Target, a DUF7716 domain-containing protein from Pseudomonas: MLMSKINTKESTTIASVIEAVQSGSVNIDDLCVYAEEDVDDISLELICYLDEYPTVSGDIEVFSDFVVSNNLELVYYGQQFKDVVINVLSQKKSASLEEVLSALNYYLENDDFLEVN

Starting antibody Fv, with heavy and light chains each numbered sequentially: VH: EVQLLESGPELVRLGASVKVSCKASGYTFADDDFYWVKQSHGKSLEWIGYIILVYNFISYNQKFKGKATLTVDKSSSTAFMHLNSLTSEDSAVYYCARSSSTENGIILIDYWGQGTSVTVSS VL: DIVMTQAAPSVPVTPGESVSISCRSSKSLKLGNGRSLLYWFLQRPGQSPQLLIYRVSNRYSGVPDRFSGSGSGTAFTLRISKVEAEDVGVYYCMQLYLVPYTFGGGTKLDVK

All structures and binding outcomes described here are computed predictions, not measurements.

## Design 1

The heavy S99R and light L31G/G32D/R55G variant is predicted to grip the target far more loosely than the starting design, which remains the baseline. In the baseline, the backbone of heavy Ser99 hydrogen-bonds to target Lys93. Light Leu31 rests against target Gln91, Phe113 and Glu115, light Gly32 pairs backbone to backbone with Phe113, and light Arg55 forms a salt bridge with Glu115. The variant cannot be placed reliably on the target, so its contacts are unknown and no single edit can be blamed.

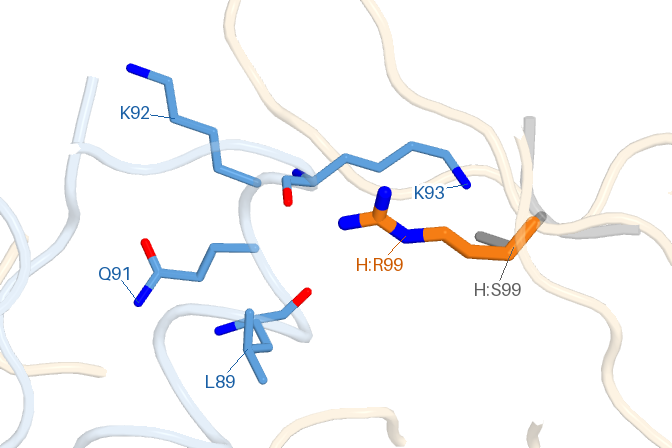
Heavy S99R near target Leu89, Gln91, Lys92 and Lys93, with the variant laid onto the earlier pose (old side chain gray, new one orange, target blue). Only one of the repeated predictions is pictured each time, with dashes for its possible hydrogen bonds; only those that persist from model to model count as bonds in the text.

## Design 2

With heavy D33W/N56T/S101Y, the modelled interaction is weakened, and the baseline stands. Heavy Asp33 forms a salt bridge with target Lys93, whereas tryptophan lies against target Leu89, and heavy Ile52 and Tyr55 lose their own hold on that leucine. Heavy Tyr101 meets Lys93 as serine did, and heavy Thr56 gives up only a marginal contact. Removing the lysine's acidic partner is a plausible cause, though it is not isolated.

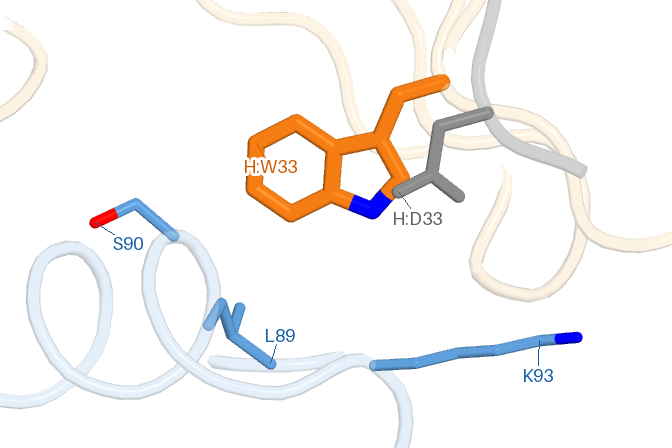
Heavy D33W with target Leu89, Ser90 and Lys93.

## Design 3

The binder bearing light R35S is expected to engage the target more tightly and becomes the baseline. This CDR-L1 position keeps its backbone hydrogen bond to target Glu115, and serine adds a side-chain bond to the same residue. A short hydroxyl group probably suits this close approach better than a long, flexible arginine.

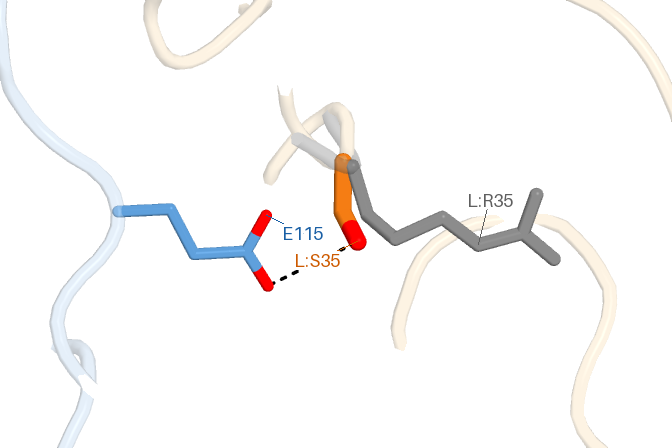
Light R35S with target Glu115.

## Design 4

Heavy N104D does not appreciably alter predicted binding and is not kept. In CDR-H3, the asparagine only grazes target Lys92, and the aspartate finds no lasting partner, so the added charge yields no salt bridge. Light Tyr97 gains a hydrogen bond to target Asp112, with no clear overall benefit.

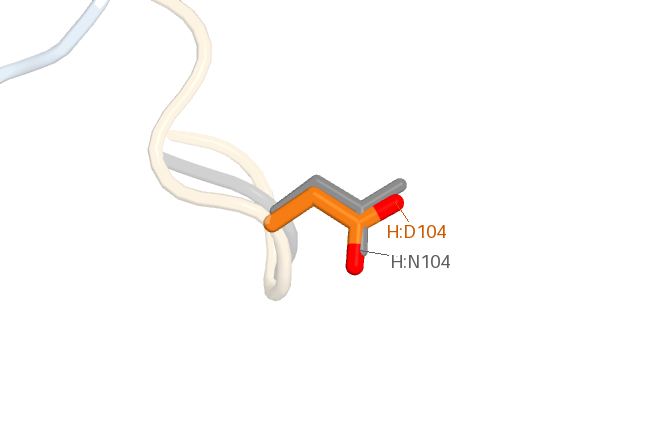
Heavy N104D, with no target residue close enough to be drawn.

## Design 5

The light G32Y/G34D variant's computed grip is far looser, and both edits are dropped. Light Tyr32 retains the backbone bond to target Phe113 and adds contact with Tyr106 and Leu114. However, light Asp34 loses glycine's faint contact with target Glu115, and light Ser35 loses its backbone bond to that residue. CDR-L1 may need the flexibility of its glycines, and an aspartate may be unwelcome near the acidic Glu115.

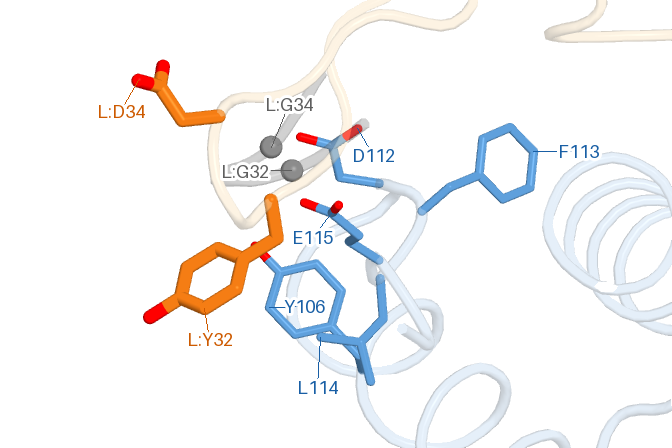
Light G32Y/G34D with target Tyr106, Asp112, Phe113, Leu114 and Glu115.

## Design 6

In the light V99A variant, the predicted interaction is weakened, so the baseline keeps valine. Light Val99, in CDR-L3, sits against Ile86 on a target helix, which the shorter alanine scarcely reaches. In this setting, the lost hydrophobic contact is the likely cost.

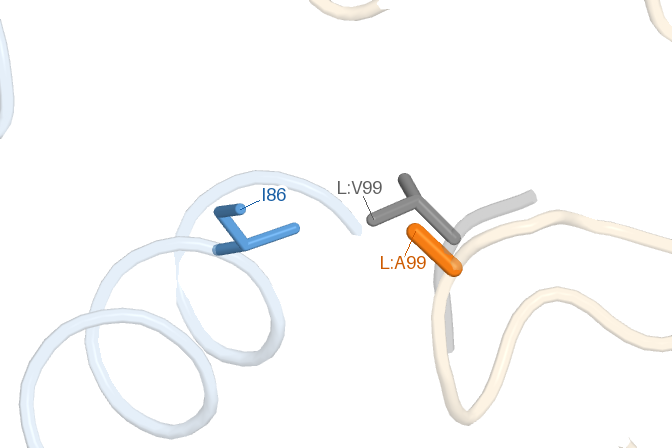
Light V99A with target Ile86.

## Design 7

The binder bearing heavy G105N and light K30R/N33G/Y101F is predicted to engage the target more tightly and becomes the baseline. Heavy residue 105 trades a backbone bond with target Lys93 for contact with Lys92. Light Gly33 and its neighbour Gly34 now hydrogen-bond to target Glu115 through their backbones, suggesting a closer fit of the loop. Light Phe101 only brushes target Ile86 and Ser90, whereas tyrosine rested on Ser90, and light residue 30 remains peripheral. The gain belongs to the set as a whole.

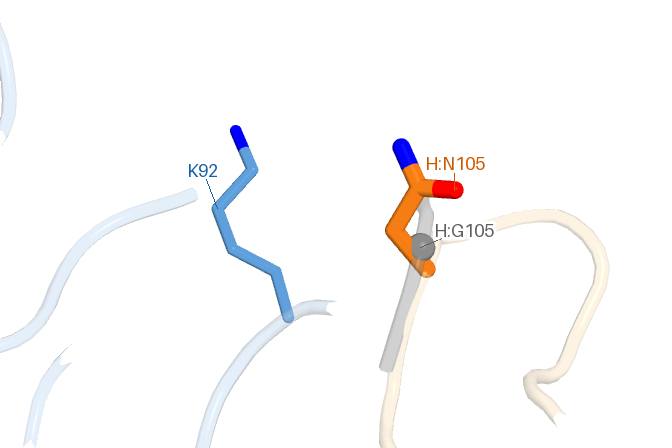
Heavy G105N with target Lys92.

## Design 8

Heavy I109M with light S35K/F101Y reduces predicted binding, leaving the baseline unchanged. Light Lys35 replaces serine's side-chain hydrogen bond to target Glu115 with a salt bridge, and light Tyr101 hydrogen-bonds to target Ser90. Heavy residue 109 has no stable target contact in either form. Elsewhere, heavy Tyr55 loses a bond to the backbone of target Ala95, and heavy Ile107 loses contact with target Lys92. The new polar contacts apparently do not offset the other changes.

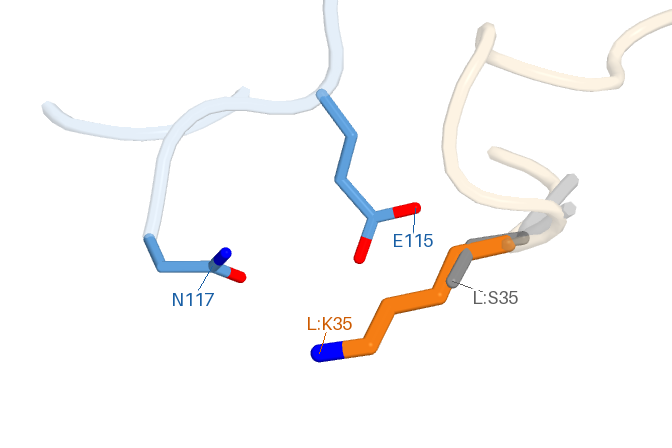
Light S35K with target Glu115 and Asn117.

## Design 9

The heavy F34M/V54E variant's modelled grip is tighter, making it the new baseline. Neither position contacts the target consistently, before or after. Light Phe101 settles against target Ile86, while heavy Tyr55 loses contacts with target Leu89, Ser94 and Ala95. These shifts do not clearly explain the gain.

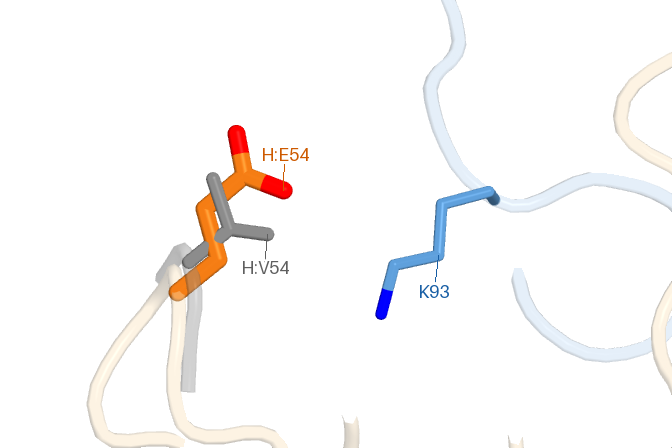
Heavy V54E with target Lys93.

## Design 10

With light Y97F/F101Y, the computed interaction is weakened, and the baseline holds. Light Phe97 keeps the contacts with target Asn87 and Phe113 but lacks the hydroxyl that bonded to Asp112. Light Tyr101 only skims target Ile86, against which phenylalanine was seated, and light Gly33 loses its bond to target Glu115. The pair suggests that a hydroxyl is useful at light 97 and less so at light 101, although the effects cannot be separated.

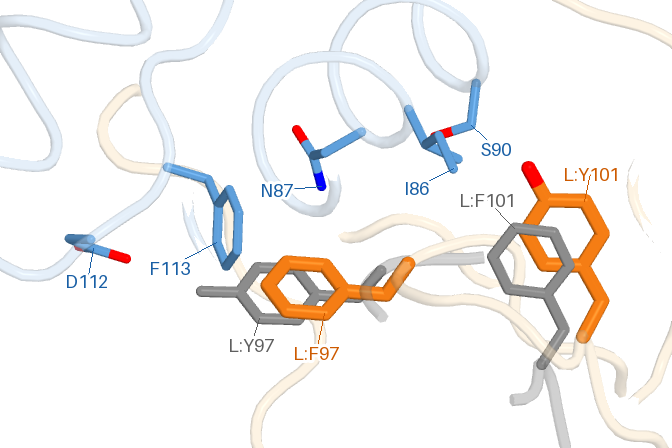
Light Y97F/F101Y with target Ile86, Asn87, Ser90, Asp112 and Phe113.

## Design 11

The binder bearing heavy F57Y is expected to engage the target less tightly than the baseline and is set aside. In CDR-H2, heavy Phe57 nestles against target Val21, Lys82 and Ile86. Tyrosine keeps Ile86 but shifts toward Ser23 and Gly24, and other contacts lapse, including that of heavy Ile52 with target Leu89. The hydroxyl probably fits poorly in this largely nonpolar site and displaces the ring.

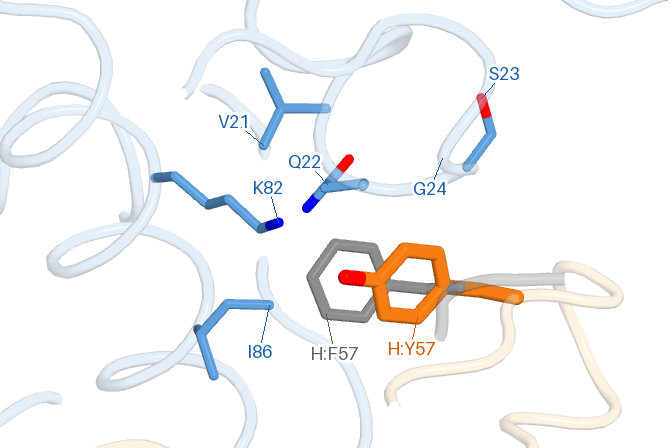
Heavy F57Y with target Val21, Gln22, Ser23, Gly24, Lys82 and Ile86.

## Design 12

Heavy N56G with light L31Q sharply reduces predicted binding, and neither edit is kept. Heavy residue 56 stays at the margin, near target Ser23. Light Gln31 preserves leucine's contacts with target Gln91 and Glu115 and adds hydrogen bonds to Asn87 and the Leu114 backbone, but light Gly33 loses its bond to Glu115. Burying a polar amide or loosening CDR-H2 may be costly, as the contacts alone do not explain so large a drop.

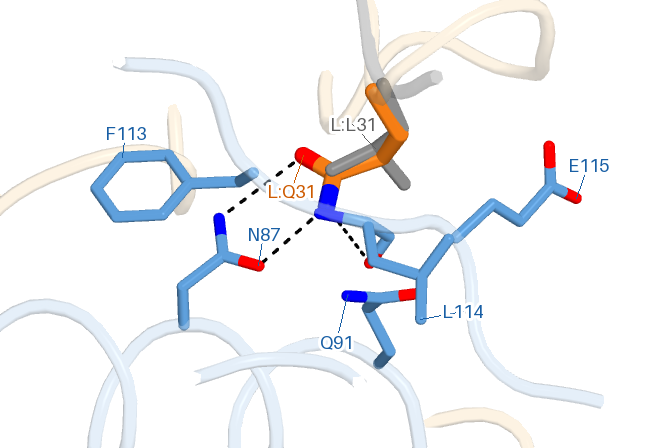
Light L31Q with target Asn87, Gln91, Phe113, Leu114 and Glu115.

## Design 13

The heavy I52V/I58Q and light V99A variant has a tighter predicted grip and becomes the baseline. Heavy Val52 draws back from target Leu89, while heavy Tyr55 regains Leu89, Ser94 and the bond to the Ala95 backbone, perhaps because valine leaves it more room. Heavy residue 58 still just reaches target Lys82. Unlike in Design 6, light Ala99 maintains contact with target Ile86, so the effect of this edit appears to depend on its surroundings.

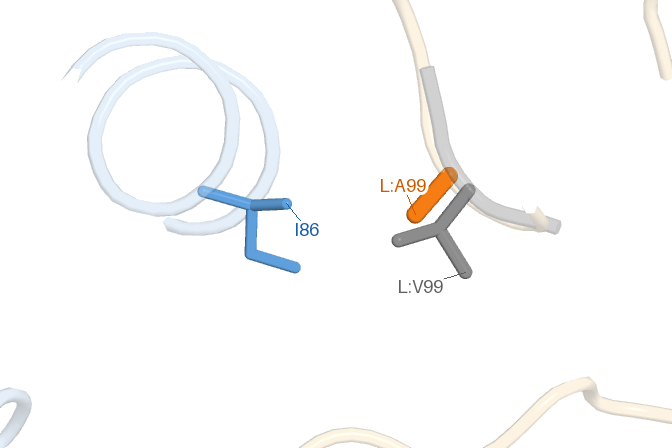
Light V99A with target Ile86.

## Design 14

With heavy D32L and light G32S/R55Y/F101P, the modelled interaction is greatly weakened, and the baseline stays. Heavy Leu32 forfeits aspartate's salt bridge with target Lys93, light Tyr55 loses arginine's bond to the target Gln91 backbone, and light Pro101 no longer reaches target Ile86. Heavy Tyr55 also loses contact with target Gln22, Leu89 and Ser94. Light Ser32 adds contacts with target Tyr106, Leu114 and Glu115, but these seem insufficient against such widespread losses.

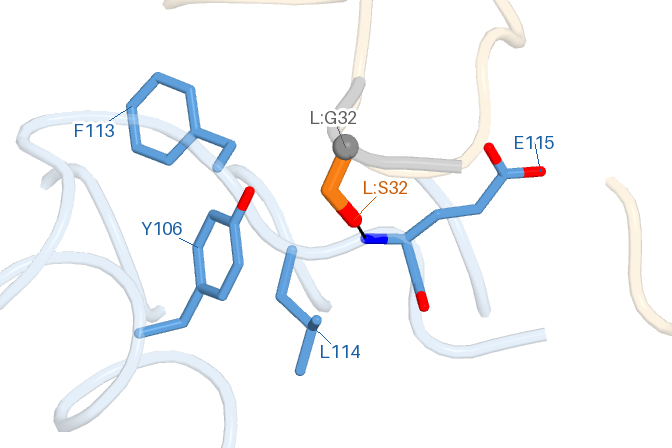
Light G32S with target Tyr106, Phe113, Leu114 and Glu115.

## Final design

Design 13 is the best overall, with a confidently modelled interface and far stronger predicted binding than the start. It carries heavy F34M/I52V/V54E/I58Q/G105N and light K30R/N33G/R35S/V99A/Y101F.

Final sequence: VH: EVQLLESGPELVRLGASVKVSCKASGYTFADDDMYWVKQSHGKSLEWIGYIVLEYNFQSYNQKFKGKATLTVDKSSSTAFMHLNSLTSEDSAVYYCARSSSTENNIILIDYWGQGTSVTVSS VL: DIVMTQAAPSVPVTPGESVSISCRSSKSLRLGGGSSLLYWFLQRPGQSPQLLIYRVSNRYSGVPDRFSGSGSGTAFTLRISKVEAEDVGVYYCMQLYLAPFTFGGGTKLDVK

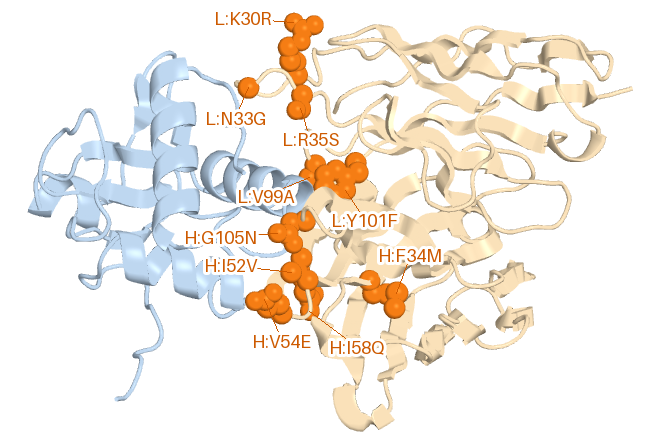
The final complex, with the target pale blue, the binder pale orange and side chains that differ from the start as orange spheres.

## What the predictions favor

Around target Lys93, the predictions favor acidic residues at heavy 32 and 33, with heavy Ser99 and Ser101 alongside and heavy Ile107 covering target Ser90 to Lys93. The target surface formed by Val21, Ile86 and Leu89 suits nonpolar rings, notably heavy Phe57 and light Phe101, with a small hydrophobic residue at light 99. Tyrosine suits heavy 55 and light 97, where it can bond to target Ala95 and Asp112, respectively.

Near target Phe113 and Glu115, the preferred CDR-L1 has leucine at light 31, glycines at 32 to 34 and serine at 35, and relies largely on backbone hydrogen bonds. Light Arg55 supports this region by bonding to the target Gln91 backbone.

The predictions argue against a hydroxyl at heavy 57 and, less directly because the edits come in groups, against removing the acids near Lys93, enlarging the CDR-L1 glycines or replacing light Leu31 or Arg55. An added hydrogen bond or salt bridge does not ensure better predicted binding when existing contacts are lost with it.